The target was a lipocalin-like domain-containing protein from Flavobacterium branchiophilum, with the sequence: MTFKNLFLIGLGMLFFSCTPSKPIEEAKINGYWEIQNVVLPDGSEKGYKVNESIDYFEIKNHKGFRKKVHPQLDGSYLVSDDFEDVKVIQQSGKSYLVYPKTKDTVKEEILQASEHFLVLKDAKGFEYQYNRQEPYSKK

The starting design was a 77-residue minibinder: MKLPIPEEIQNLELSDEERDKYFELQLPFRKFLRSKGYKNVTTQDAIRIIAYFANKGFFEADILSEEDMEKILKALQ

The two are predicted to dock like this:
Amino acid sequence: MTFKNLFLIGLGMLFFSCTPSKPIEEAKINGYWEIQNVVLPDGSEKGYKVNESIDYFEIKNHKGFRKKVHPQLDGSYLVSDDFEDVKVIQQSGKSYLVYPKTKDTVKEEILQASEHFLVLKDAKGFEYQYNRQEPYSKK
Amino acid sequence: MKLPIPEEIQNLELSDEERDKYFELQLPFRKFLRSKGYKNVTTQDAIRIIAYFANKGFFEADILSEEDMEKILKALQ
Repeated sequence: MTFKNLFLIGLGMLFFSCTPSKPIEEAKINGYWEIQNVVLPDGSEKGYKVNESIDYFEIKNHKGFRKKVHPQLDGSYLVSDDFEDVKVIQQSGKSYLVYPKTKDTVKEEILQASEHFLVLKDAKGFEYQYNRQEPYSKK
Repeated sequence: MKLPIPEEIQNLELSDEERDKYFELQLPFRKFLRSKGYKNVTTQDAIRIIAYFANKGFFEADILSEEDMEKILKALQ
């Protein structure tokens, strides 16, 4: 297969394969996310069973906020006043969450934003893996 | 050690449904790979490998046994 790839790539694939991967669908970032695992830079992982807080994103037109909410026994969320402004940017074919009002302008690569999972990677190489939480309120 | 991942797997484009489908298998597979000395396999590469071999019929999509993982690793080498 490698030898055949040289011939096929020479005819056309070189022109198409330099493009970045499929962009992250920004709307999929929005909603409620519970941390499920953290994968350390060495590939080891740390699971989470119970979380006191859930992350909530609300982003439109590449800007919005991230805040912590706390699930209550009645199924509602207690919303803290703490939130961070966030921007979504594209850079070198990758998508990032950027926190412009933090010290050093913290940046996280968005590795996945799908219907059920969000994966963010920080500058130190930690992968934060979240599962989407359903809204508790039907109202 | 660096796991040899063919270009066709590295460049595999997956739908969001496929990424979700195999998401729960990537940590067990990465743990297996780490036990074999391959510690730098990312979430996305693990999912691509799993999806690629599932589509080739190496295992059932919702179960990844140790035998399946050994088969996959051997096929990558």

The site on the target centred on strand residues, including Gln36, Asn37, Val39, Leu111, Gln112, Phe117, Val119, Glu127 and Gln129, bordered by loops around Gly43 and Ser114 and by the helical Lys28. The binder laid its second helix across this surface, with the start of its third helix alongside. All structures here were modelled, so every effect on binding is a prediction rather than a measurement.

The Glu7Asp mutant was predicted to bind about as tightly as the starting design, which remained the running best. Neither side chain at this position in the binder's first helix kept steady contact with the target, and the shortening preserved the charge.

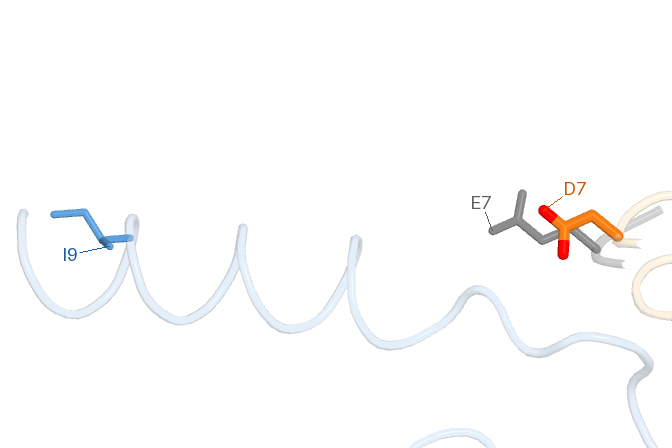
Glu7Asp with the target's Ile9, showing the old side chain in gray, the new one in orange and the target in blue. Here and below, any dashes link polar atoms that lie close in one sampled model; the discussion ignores those that don't recur across predictions.

Combining Arg19Thr, Leu27Gln, Asn40Phe and Gln44Thr gave much weaker predicted binding. Arg19 had rested against the target's Gln112 and Leu27 against its Asn37 and Glu45, while the other two positions had only grazed the surface. The mutant could not be placed reliably, and no single mutation could be blamed.

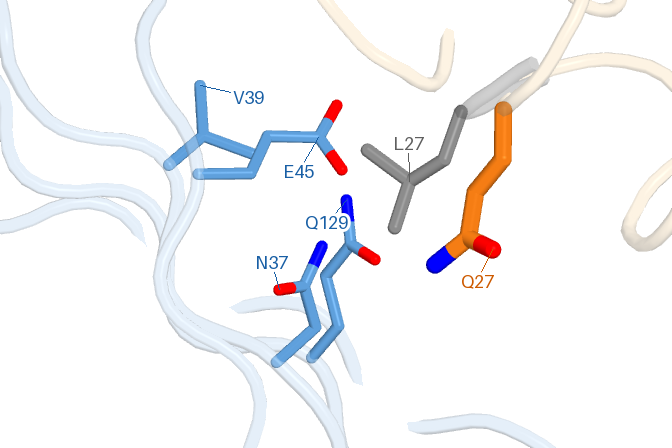
Leu27Gln with the target's Asn37, Val39, Glu45 and Gln129.

Gln44Phe, in the third helix, was predicted to bind more weakly. The glutamine had only brushed the target's Leu111 and Gln112, yet the phenylalanine left the binding pose uncertain. A rigid ring without hydrogen-bonding groups may have suited this partly polar edge poorly.

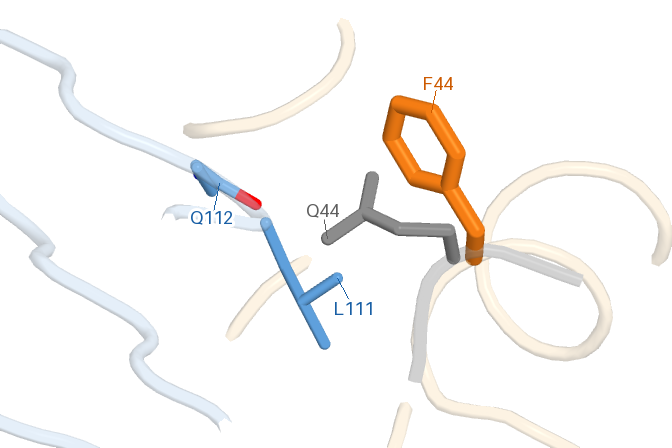
Gln44Phe beside the target's Leu111 and Gln112.

With Arg19Leu, the design was predicted to bind more tightly and became the running best. Both residues, in the second helix, packed against the target's Gln112, so the contacts did not explain the gain. Leucine may have offered similar packing without a flexible, charged group to accommodate.

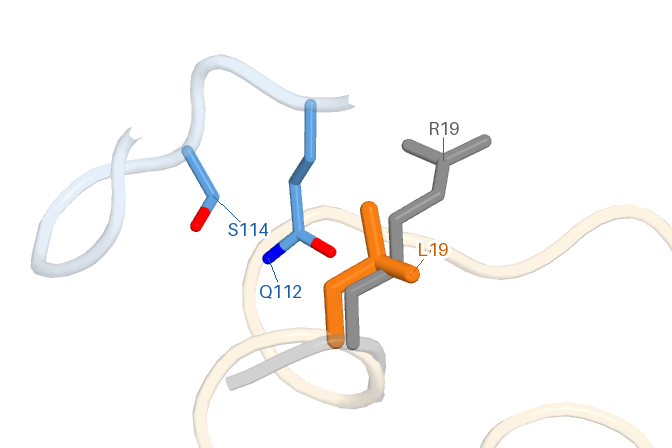
Arg19Leu near the target's Gln112 and Ser114.

Asp20Tyr made predicted binding far weaker. The aspartate, also in the second helix, had hydrogen-bonded to the target's Ser114 and to both the side chain and backbone of His116, while lying against His116 and Phe117. No dependable pose emerged with tyrosine, which probably could not reproduce the close fit of a small carboxylate.

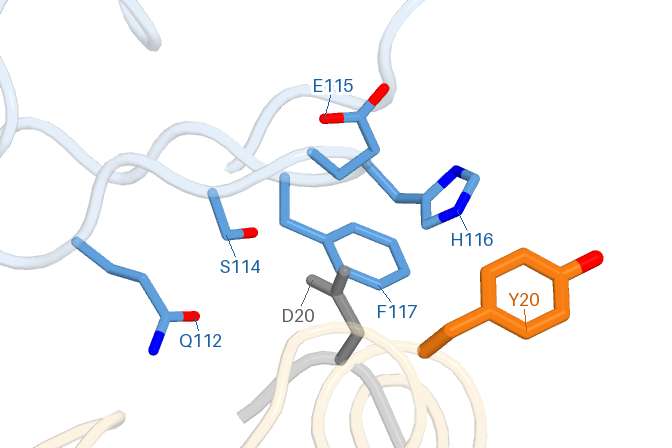
Asp20Tyr among the target's Gln112, Ser114, Glu115, His116 and Phe117.

The Asn40Pro mutant was predicted to bind more tightly and replaced the running best. Asparagine in this binder loop had no lasting contact, whereas proline packed against the target's Asp42 and Gly43. The binder's Thr43 also gained a backbone hydrogen bond to the target's Glu127, although its Arg34 lost contact with the target's Ser44. Proline restricts the backbone and may have held the loop in a useful shape.

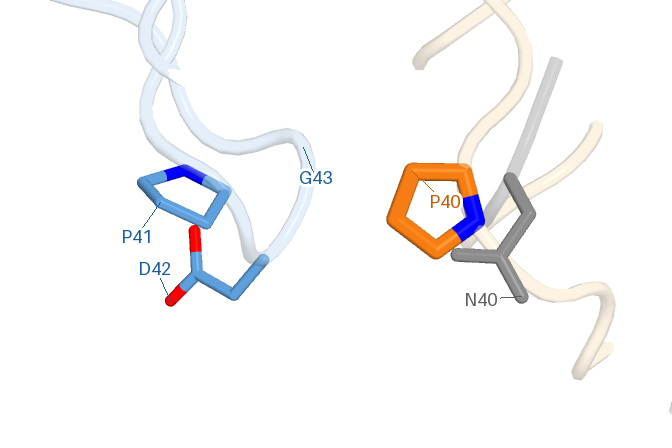
Asn40Pro beside the target's Pro41, Asp42 and Gly43.

For Gln44Met, the prediction was much weaker binding. In the running best, the glutamine now hydrogen-bonded to the target's Leu111 backbone and to Gln112. Methionine packed against both residues but made neither bond, and the binder's Arg34 lost a salt bridge to the target's Glu45. Together with the phenylalanine result, this suggested that hydrophobic contact could not stand in for the amide.

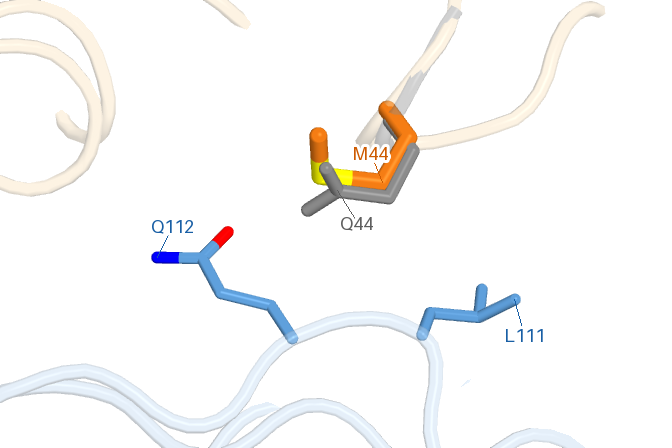
Gln44Met with the target's Leu111 and Gln112.

A mutant carrying Asp16Ala, Gln26Ser, Thr42Arg and Gln44His was predicted to bind far more weakly. Asp16 had formed a salt bridge with the target's Lys28, Gln26 a hydrogen bond with its Gln129, and Gln44 bonds with its Leu111 and Gln112; Thr42 had hardly reached the surface. The mutant had no reliable pose, and the individual effects could not be separated.

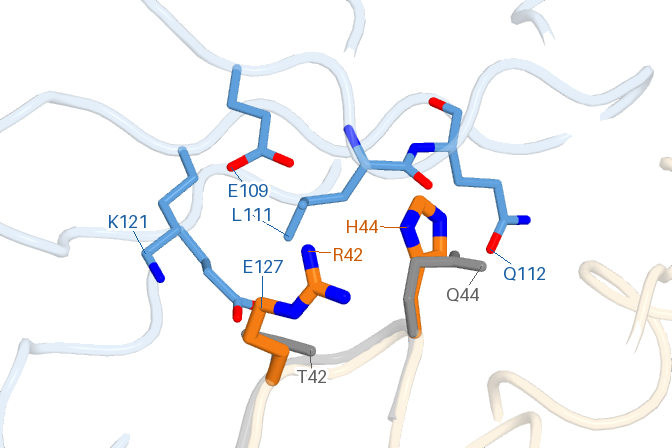
Thr42Arg and Gln44His laid onto the earlier design's pose, near the target's Glu109, Leu111, Gln112, Lys121 and Glu127.

Glu24Met weakened predicted binding. In the second helix, it exchanged a hydrogen bond to the target's Gln36 for packing against Gln36 and Phe117, and the salt bridge from the binder's Arg34 to the target's Glu45 disappeared. The added hydrophobic contact apparently did not repay the polar losses.

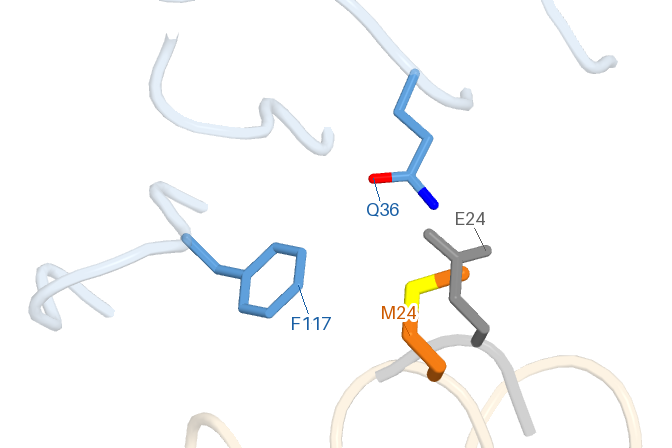
Glu24Met beside the target's Gln36 and Phe117.

Leu27Phe was predicted to bind much more weakly. Leucine had fitted against the target's Asn37 and Glu45, whereas phenylalanine met Gln36 and Asn37. Farther along the second helix, Arg30 lost its salt bridge to the target's Glu127, and Arg34 lost its hydrogen bond and packing with the target's Gly43. The larger ring may have displaced this end of the helix.

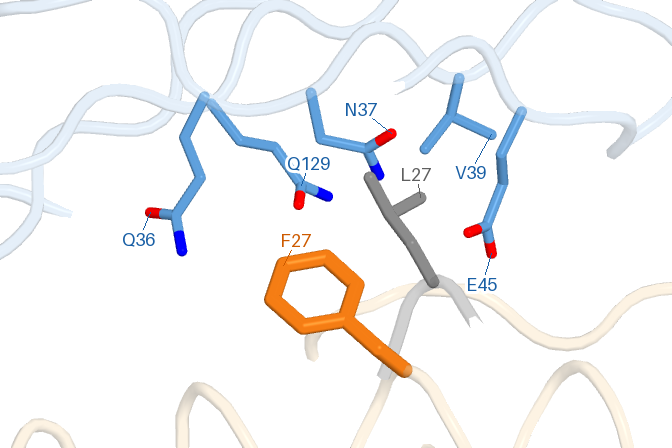
Leu27Phe among the target's Gln36, Asn37, Val39, Glu45 and Gln129.

Predicted binding fell sharply with Asp20His. Histidine still lay against the target's His116 and Phe117, but the hydrogen bonds to Ser114 and the His116 backbone were gone. The binder's Asp16 shifted from the target's Ser114 to Glu115, and its Leu27 lost contact with the target's Asn37. As with tyrosine, a ring seemed unable to replace the compact hydrogen-bond acceptor.

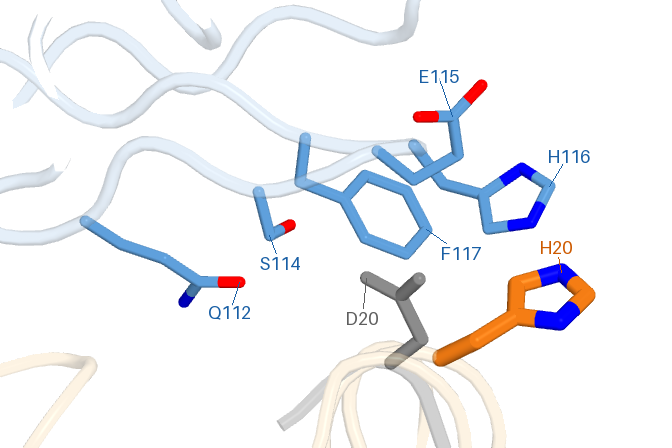
Asp20His with the target's Gln112, Ser114, Glu115, His116 and Phe117.

Thr43Tyr, in the third helix, was predicted to bind more tightly and was carried forward. Threonine had hydrogen-bonded to the target's Glu127 and Gln129 and touched Val119. Tyrosine kept the Val119 contact but instead packed against and hydrogen-bonded to Gln112. The binder's Phe23 meanwhile lost contact with the target's Val119, and its Gln44 lost the bond to Gln112. With contacts both gained and lost, the source of the benefit was unclear.

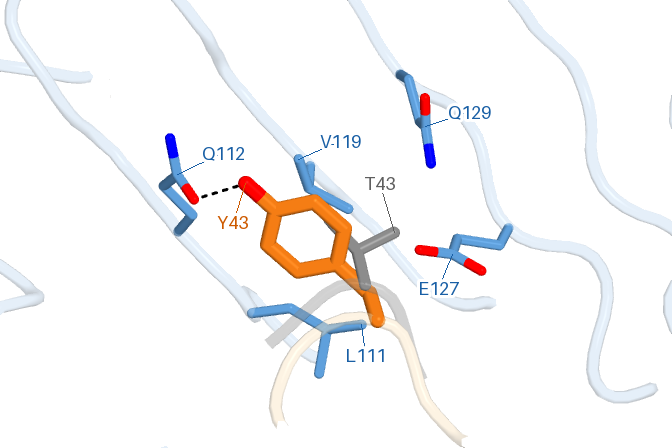
Thr43Tyr among the target's Leu111, Gln112, Val119, Glu127 and Gln129.

Together, Gln10Leu, Arg34Ile, Thr42Pro and Ile47Leu gave tighter predicted binding, and all four entered the running best. Isoleucine at 34 kept packing against the target's Gly43 but gave up a hydrogen bond to the backbone of its Asp42. The other three positions made little or no contact before or after. New packing joined the binder's Leu27, Lys31 and Tyr43 to the target's Val39, Glu45 and Gln129, respectively. The binder may have seated more closely, but no one mutation could be credited.

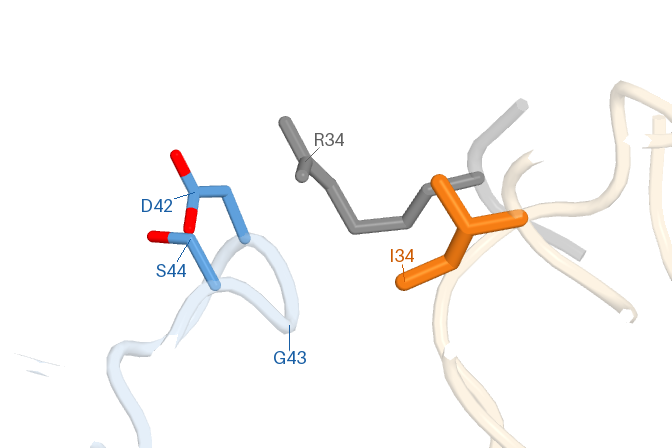
Arg34Ile beside the target's Asp42, Gly43 and Ser44.

Tyr43Ser left predicted binding about the same, and tyrosine was retained. Serine gave up the ring's contacts with the target's Leu111, Gln112, Val119 and Gln129, and hydrogen-bonded to Glu127 instead. The binder's Phe23 regained the target's Gln112 and Val119, while its Gln44 switched its bond from the target's Leu111 to Gln112. Compensation by neighbours may explain why the large ring was dispensable in this background.

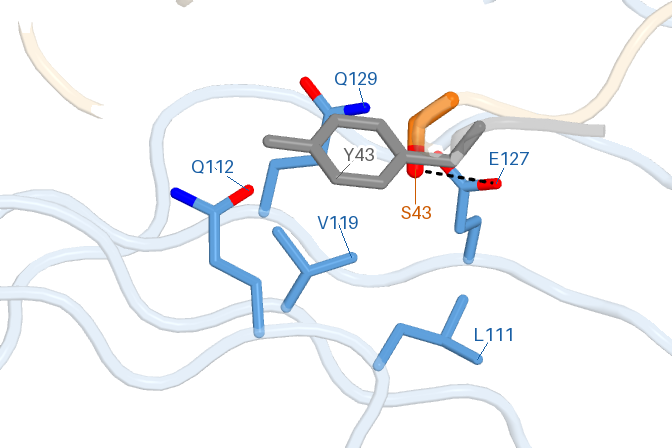
Tyr43Ser with the target's Leu111, Gln112, Val119, Glu127 and Gln129.

The Asp16Gly mutant was predicted to bind about as well as the running best and was not adopted. Aspartate in the second helix had formed salt bridges with the target's Lys22 and Lys28 and packed on Ser114, but also sat near the like-charged Glu25. Glycine merely skimmed Ser114, so the lost attraction and repulsion may have roughly cancelled.

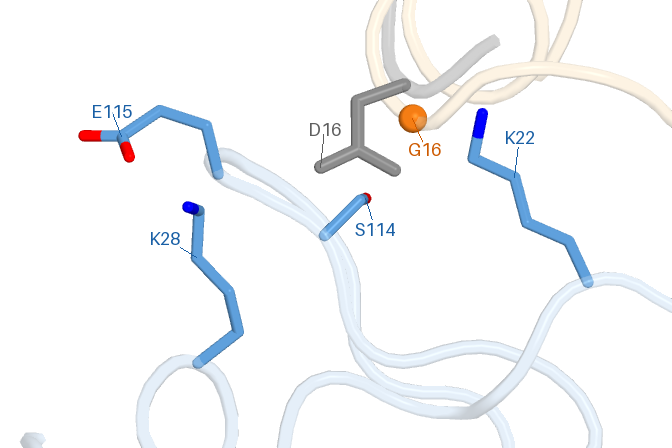
Asp16Gly near the target's Lys22, Lys28, Ser114 and Glu115.

Asp16Glu made no clear difference to predicted binding, so aspartate stayed. Glutamate kept the target's Lys28 and Ser114 as partners, lost Lys22 and bonded to the Glu115 backbone, but lay near the negative charges of both Glu25 and Glu115. The binder's Asp20 gained a hydrogen bond to the target's Gln112. Again, gains and losses appeared to balance.

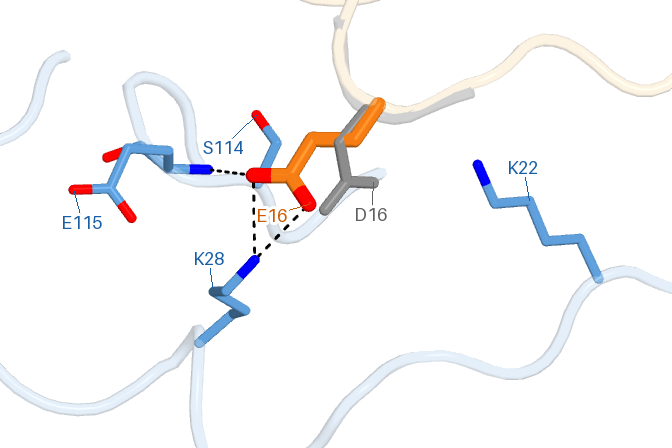
Asp16Glu with the target's Lys22, Lys28, Ser114 and Glu115.

With Glu13Asp, Leu14Ile, Phe23Tyr and Gln26Leu, the design was predicted to bind far more weakly. The first two, in a binder loop, had scarcely touched the target near Lys22. Phe23 had packed against the target's Phe117 and Gln129, and Gln26 had hydrogen-bonded to Gln129. Adding a hydroxyl at 23 or removing the amide at 26 could have disturbed this patch, but the pose was uncertain and neither mutation was isolated.

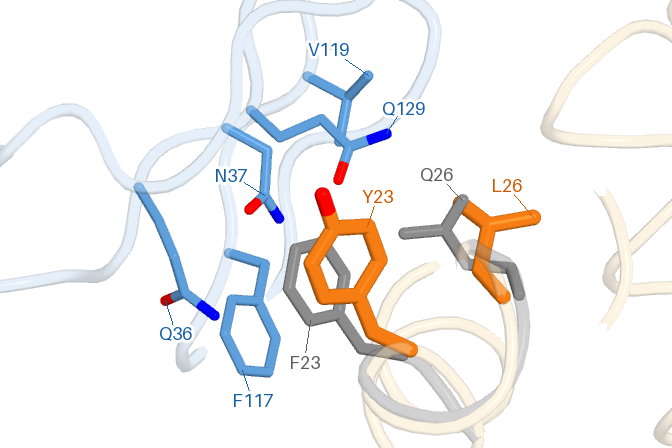
Phe23Tyr and Gln26Leu laid onto the earlier design's pose, near the target's Gln36, Asn37, Phe117, Val119 and Gln129.

Phe23Met was predicted to bind more weakly. Methionine still reached the target's Phe117 and Gln129, although the binder's Tyr43 lost its own contact with Gln129. A flat, rigid ring probably fitted this central patch better than a flexible chain.

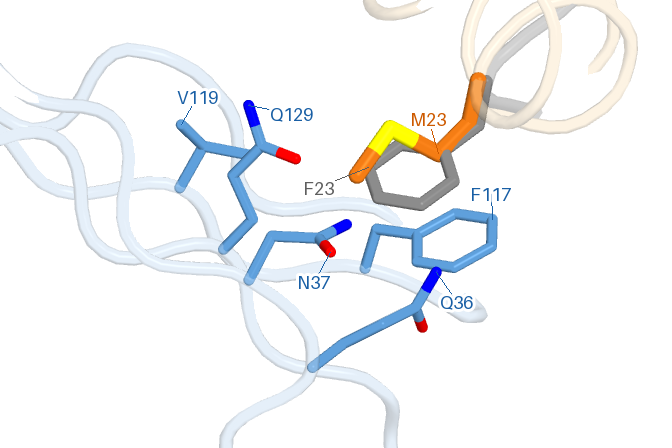
Phe23Met among the target's Gln36, Asn37, Phe117, Val119 and Gln129.

Asp16Asn left predicted binding essentially unchanged and was not kept. Asparagine preserved packing against the target's Ser114 while losing both salt bridges and the repulsion from its Glu25. As with glycine and glutamate, charge at this position seemed to bring little net benefit.

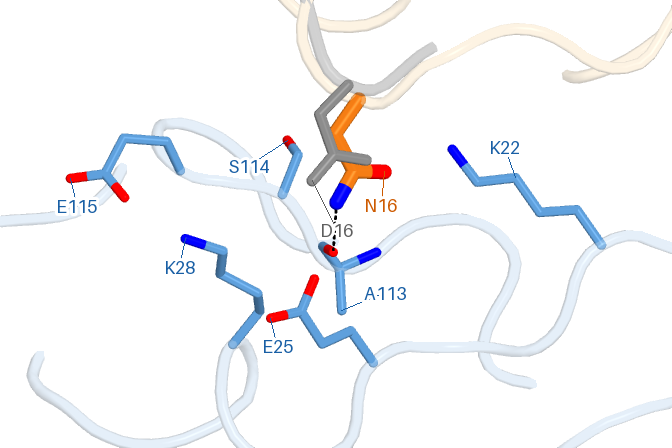
Asp16Asn near the target's Lys22, Glu25, Lys28, Ala113, Ser114 and Glu115.

The best design overall carried Gln10Leu, Arg19Leu, Arg34Ile, Asn40Pro, Thr42Pro, Thr43Tyr and Ile47Leu. It had a confidently modelled interface and was predicted to bind far more tightly than the starting design. Its sequence was: MKLPIPEEILNLELSDEELDKYFELQLPFRKFLISKGYKPVPYQDALRIIAYFANKGFFEADILSEEDMEKILKALQ

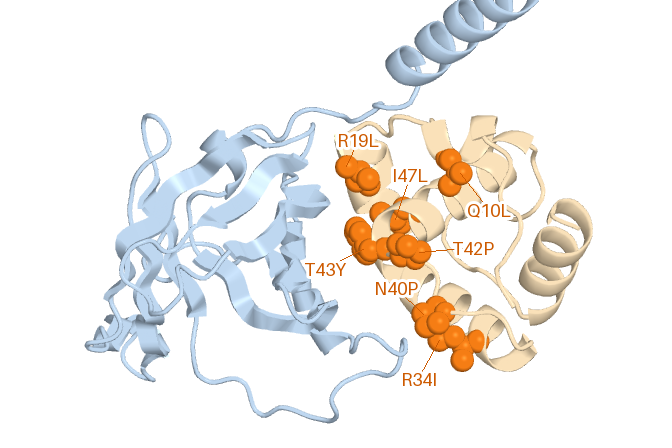
The final complex, with the target in pale blue, the binder in pale orange and side chains that differ from the start as orange spheres.

The predictions favoured a binder whose second helix combined well-placed polar groups with closely fitted hydrophobic ones. They supported aspartate at 20 for the target's Ser114 and His116, glutamate at 24 for its Gln36, phenylalanine at 23 against its Phe117, and leucine at 19 and 27 against its Gln112 and Asn37, respectively. Beyond that helix, they favoured proline at 40 against the target's Asp42 and Gly43, and glutamine at 44 to bond with its Leu111 backbone. The binder's Gln26, Arg30 and Lys31 supplied further polar contacts, though none was tested alone. Position 43 accepted tyrosine or serine, and position 16 tolerated changes of size and charge. The predictions argued against rings at 20, 27 and 44, and against methionine in place of the ring at 23 or the hydrogen-bonding groups at 24 and 44.